# Minibinder mutants against an MmcQ-like protein

The site on the MmcQ-like protein of Tannerella serpentiformis poses a mixed chemical problem. Its loops and strands display aromatic rings and a methionine close to positively charged lysines, so a binder has to cover greasy surface while accommodating charges that are costly to pull out of water.

Target sequence: MNIEEVRDYCLKLKNAEESFPFGEDTLVFKVEGKMFLAMSLNDEDPHVAVKCDPDEALLLRDRYKAVVPAHHFNKKHWNDIYLNRDMNDHDIRRWILHSYESVILQLPAAIRRKYEYV

Starting minibinder, 84 residues: GNEKVMTKEDVKAAYSGDLKLQQEALERVLRRAEKSPDNEEIVTAFDAYLAWQDYALAPKSEKIYEAFMEALAKLVEVHKDDLQ

Every structure here was a computed model of target and binder together, and every outcome a prediction rather than a measurement. Each mutant was made from and compared with the reference, the best design up to that point.

## Mutant 1: F46L

Binder F46, on helix 3, lay against target F22, H72 and F73. The F46L change seemed to hurt predicted binding. The mutant could not be placed reliably, but leucine probably filled this aromatic cluster less well than a flat ring did.

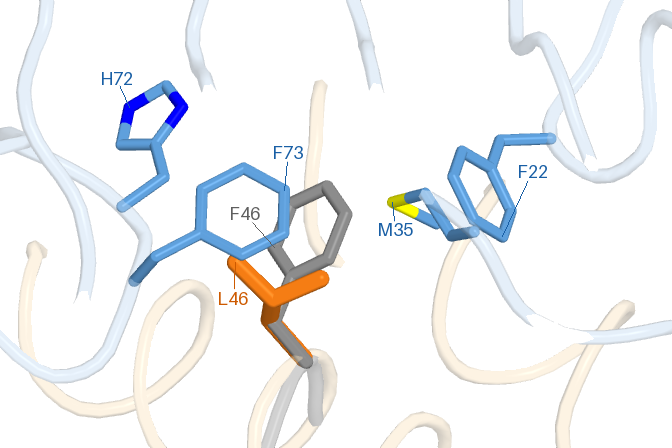
F46L laid onto the reference pose, with the old side chain gray, the new one orange, and target F22, H72 and F73 blue. Here and below, any dashes link polar atoms that lie close in one sampled model; only those that persist from model to model count as bonds in the text.

## Mutant 2: E27F

Binder E27, on helix 2, touched target P21 and formed a salt bridge with target K30. E27F appeared detrimental to modelled binding. No dependable complex emerged. A rigid ring may have suited this loop edge less than a flexible, polar side chain.

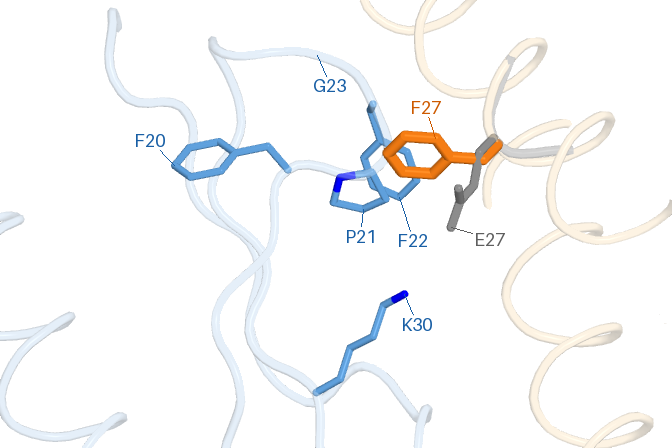
E27F laid onto the reference pose, beside target P21, F22 and K30.

## Mutant 3: Q23W

Binder Q23, on helix 2, only grazed target K30. With Q23W in place, the binder was predicted to bind worse. Its position was uncertain, and so faint an original contact did not explain the loss.

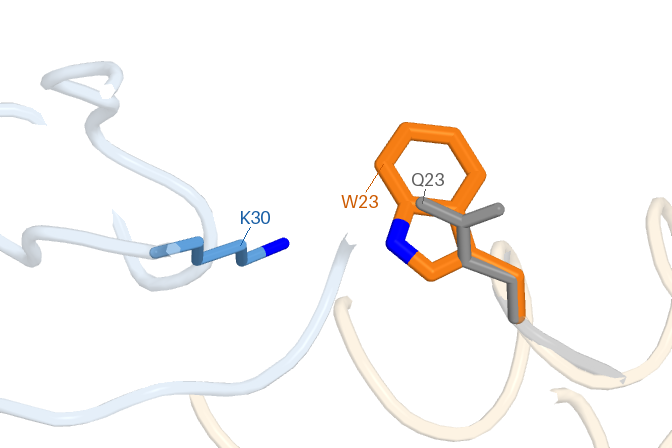
Q23W laid onto the reference pose, near target K30.

## Mutant 4: N39D

Binder N39, on helix 3, rested against target H71 and hydrogen-bonded to it. The N39D change seemed to weaken computed binding. The model gave no trustworthy contacts. Aspartate keeps asparagine's shape but adds a charge and loses a hydrogen-bond donor, either of which could have mattered.

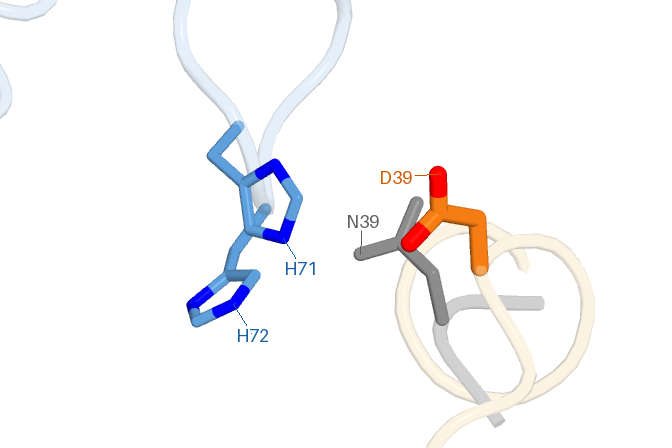
N39D with target H71 and H72.

## Mutant 5: Q53E

Binder Q53, on helix 3, lay along target K34 and hydrogen-bonded to the backbone of target G33 and M35. Q53E appeared strongly beneficial to predicted binding, and this mutant became the reference.

E53 kept the K34 contact and the M35 hydrogen bond, gave up the bond to G33, and formed a salt bridge with target K30. Binder E27 lost its own bridge to K30 and gained contact with target F22, while binder Y49 settled against K30. The likely reading was that position 53 offered the lysine a better-placed carboxylate, though the neighboring adjustments may also have contributed.

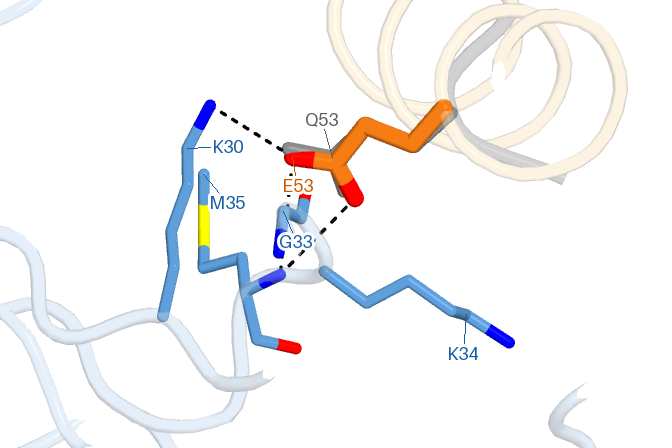
Q53E with target K30, G33, K34 and M35.

## Mutant 6: E27W

Binder E27 now sat against target P21 and F22, without a salt bridge. With E27W in place, the binder was expected to bind far worse. The modelled arrangement was unreliable. As with phenylalanine, a bulky ring was perhaps hard to fit beside the target loop.

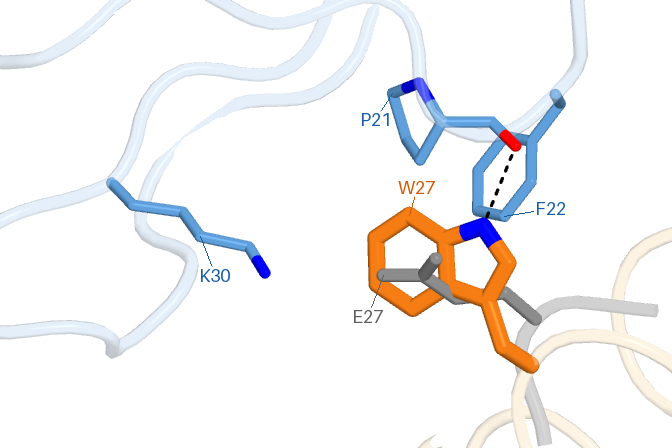
E27W with target P21, F22 and K30.

## Mutant 7: Y49L

Binder Y49, on helix 3, contacted target F22, K30 and M35 and hydrogen-bonded to K30. The Y49L change seemed to hurt predicted binding badly. Leucine's contacts could not be established, but it lacks both the broad ring and the hydroxyl that presumably let tyrosine serve greasy and charged neighbors at once.

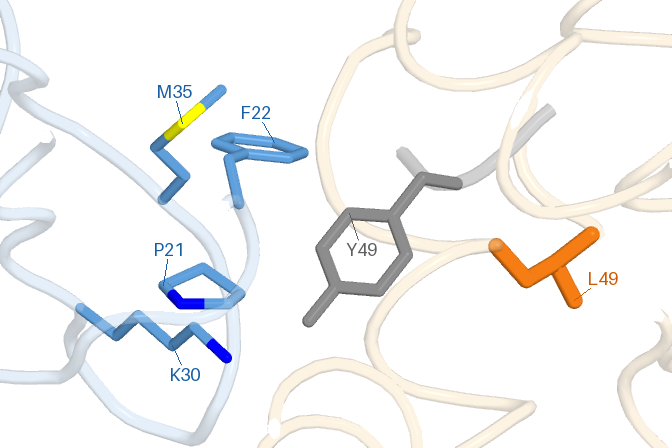
Y49L with target F22, K30 and M35.

## Mutant 8: E27D

This mutation shortened binder E27, the neighbor of target P21 and F22, by one methylene. E27D appeared highly detrimental to computed binding, and no clear binding mode was found. Since the charge was unchanged, and large rings had also fared poorly, glutamate's particular reach and slim shape probably mattered.

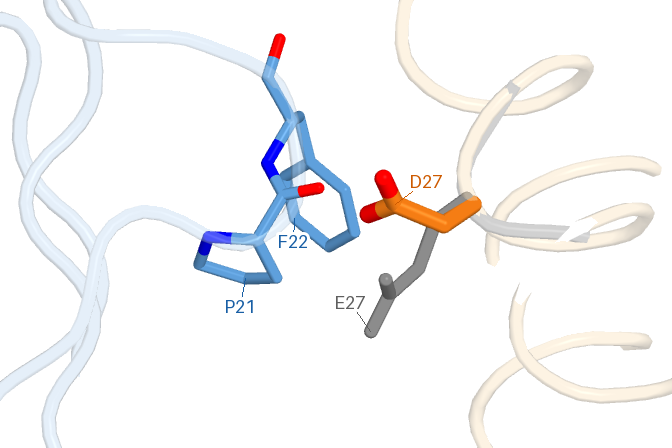
E27D laid onto the reference pose, beside target P21 and F22.

## Mutant 9: F46L

F46L was tried again, now alongside E53, with binder F46 still nestled among target F22, H72 and F73. With leucine in place, the binder was predicted to bind far worse. Placement was again doubtful. Losses in both backgrounds suggested that the ring was needed regardless of the new salt bridge.

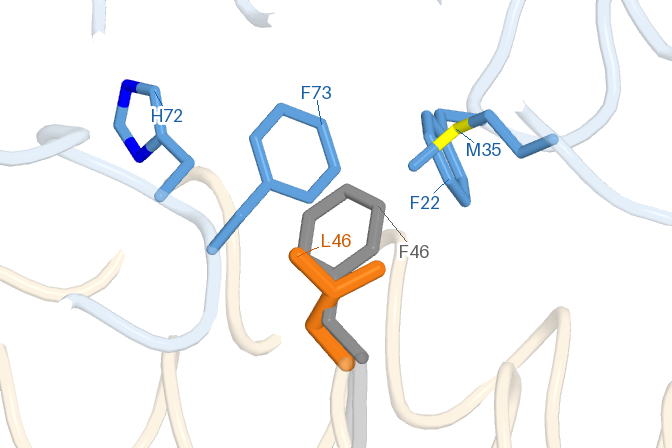
F46L with target F22, M35, H72 and F73.

## Mutant 10: L50F

Binder L50, on helix 3, covered target M35, F73 and W78. The L50F change seemed to do little to modelled binding, and the reference kept leucine. F50 touched the same residues, while binder Y49 lost contact with M35. This hydrophobic patch apparently accepted either side chain without rewarding the extra bulk.

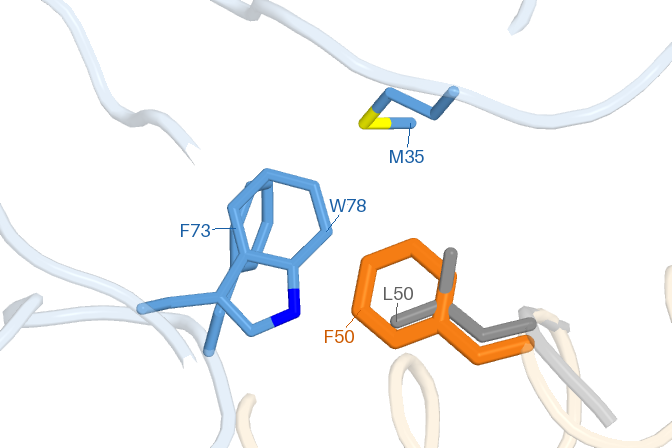
L50F with target M35, F73 and W78.

## Mutant 11: D54N

Binder D54, on helix 3, formed a salt bridge with target K34. D54N appeared very damaging to predicted binding. The complex was too uncertain to read, but asparagine is nearly the same size as aspartate, which pointed to the lost charge as the cause.

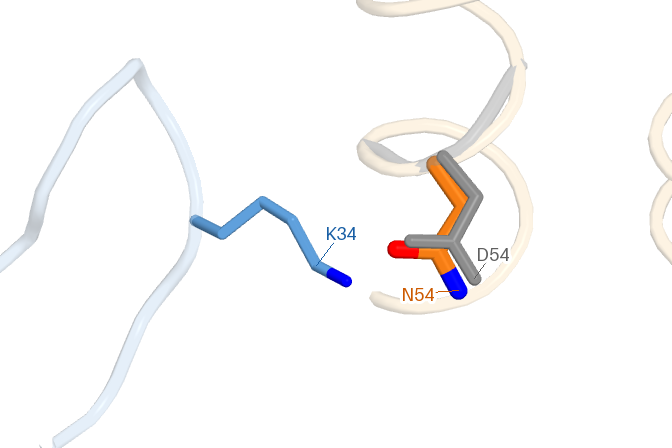
D54N laid onto the reference pose, near target K34.

## Mutant 12: L57F

Binder L57, at the end of helix 3, leaned on target K34 and P108. With L57F in place, computed binding was far weaker. F57 kept P108 and reached target L107 and I111, but it left K34, and binder Y49 no longer packed against target K30. The new hydrophobic contacts probably did not repay the poorer packing around the lysines.

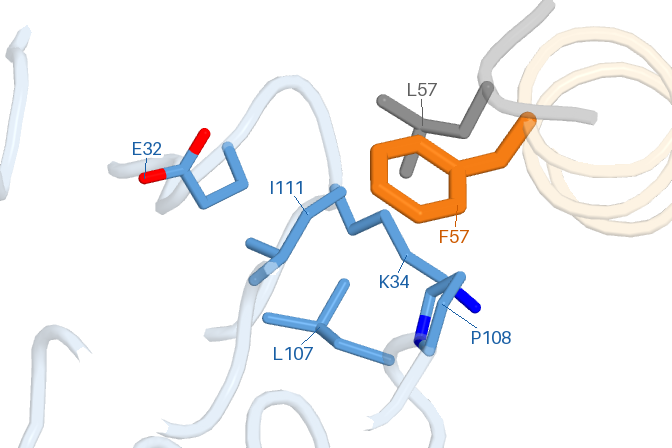
L57F with target K34, L107, P108 and I111.

## Mutant 13: D47A

Binder D47, on helix 3, made only marginal contact with target N74. The D47A change seemed to hurt modelled binding severely. No credible placement resulted, and the original contact did not account for so large an effect.

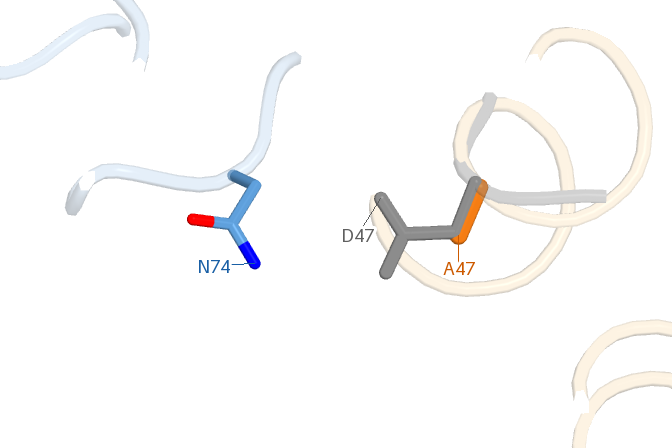
D47A laid onto the reference pose, near target N74.

## Mutant 14: R31M

In the reference, binder R31 on helix 2 lay against target F22. R31M appeared detrimental to predicted binding. M31 still touched F22, but binder E27 no longer did. Arginine may have helped to position that glutamate, one helical turn away.

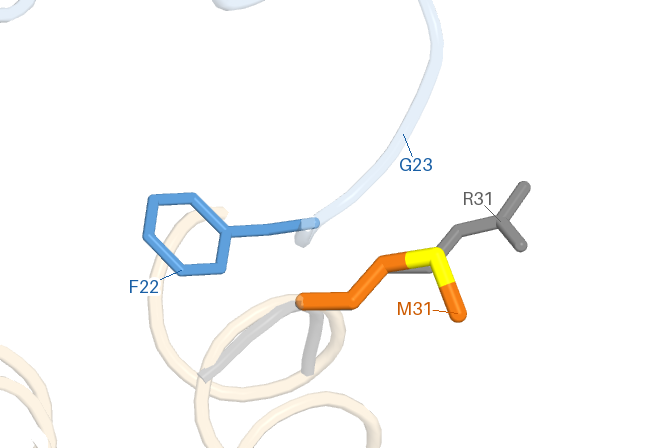
R31M with target F22 and G23.

## Mutant 15: A58L

Binder A58, in the loop after helix 3, just brushed target P108. With A58L in place, the binder was expected to bind much worse. The model did not settle on a convincing complex. Leucine may have crowded this spot, though the contacts left the cause open.

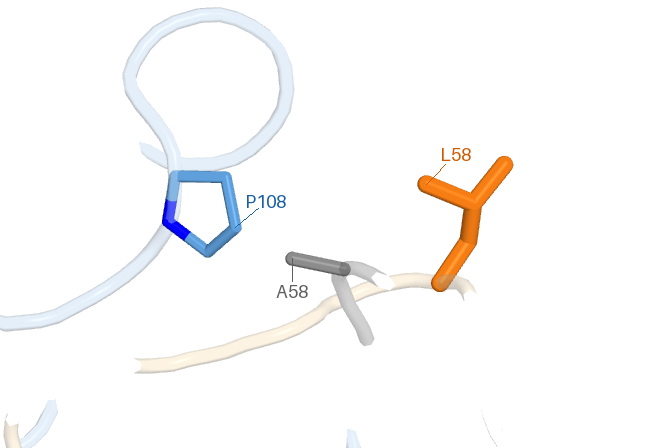
A58L laid onto the reference pose, near target P108.

## Mutant 16: E34L

Binder E34, on helix 2, hydrogen-bonded to target T26. The E34L change seemed to help predicted binding, and this mutant became the reference. L34 traded the hydrogen bond for contact with target F22, and binder F46 gained contact with target M35. Enclosing the F22 ring in more nonpolar surface was plausibly worth more than a polar bond competing with water.

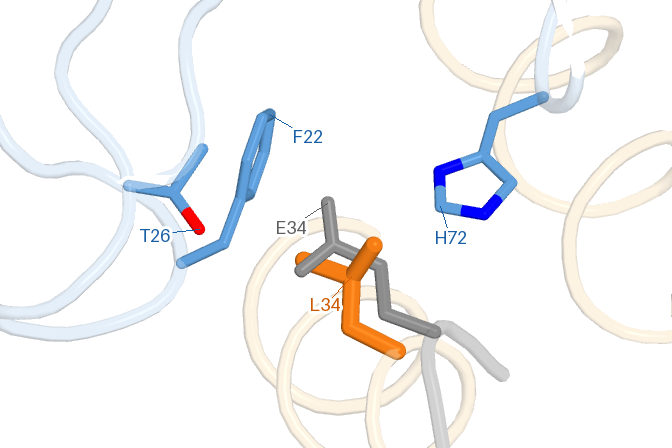
E34L with target F22, T26 and H72.

## The design carrying Q53E and E34L

The best design of the series carried Q53E and E34L. It was predicted to bind far better than the start, and its interface was modelled with confidence.

Final sequence: GNEKVMTKEDVKAAYSGDLKLQQEALERVLRRALKSPDNEEIVTAFDAYLAWEDYALAPKSEKIYEAFMEALAKLVEVHKDDLQ

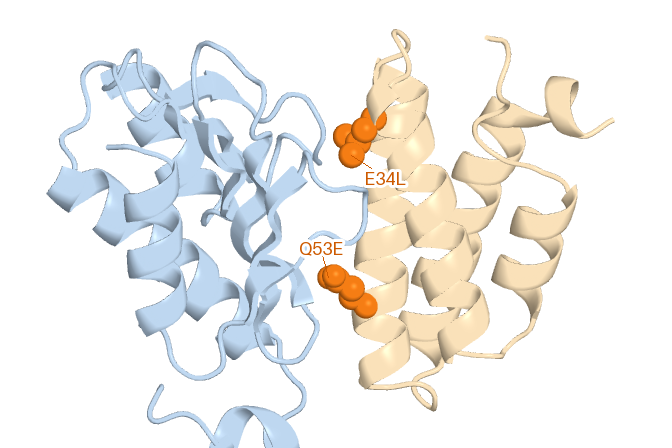
The whole final complex, with the target pale blue, the binder pale orange, and the side chains changed by E34L and Q53E as orange spheres.

## What the predictions favored

The predictions favored a hydrophobic center built on binder helix 3. It had phenylalanine at 46 among target F22, M35, H72 and F73, tyrosine at 49 spanning target F22, M35 and K30, and leucine or phenylalanine at 50 over target M35, F73 and W78. Helix 2 completed the cover of target F22 with glutamate at 27, arginine at 31 and leucine at 34. Binder L30, I42 and V43 also made contacts but were not varied.

Around that center, the models preferred glutamate at binder position 53 for target K30, aspartate at 54 and leucine at 57 for target K34, and asparagine at 39 for the backbone of target H71. They disfavored leucine in place of the rings at 46 and 49, an amide at 53 or 54, a shorter acid at 27, aspartate at 39, methionine at 31 and alanine at 47. Larger hydrophobic side chains at binder positions 23, 27, 57 and 58 also lowered predicted binding.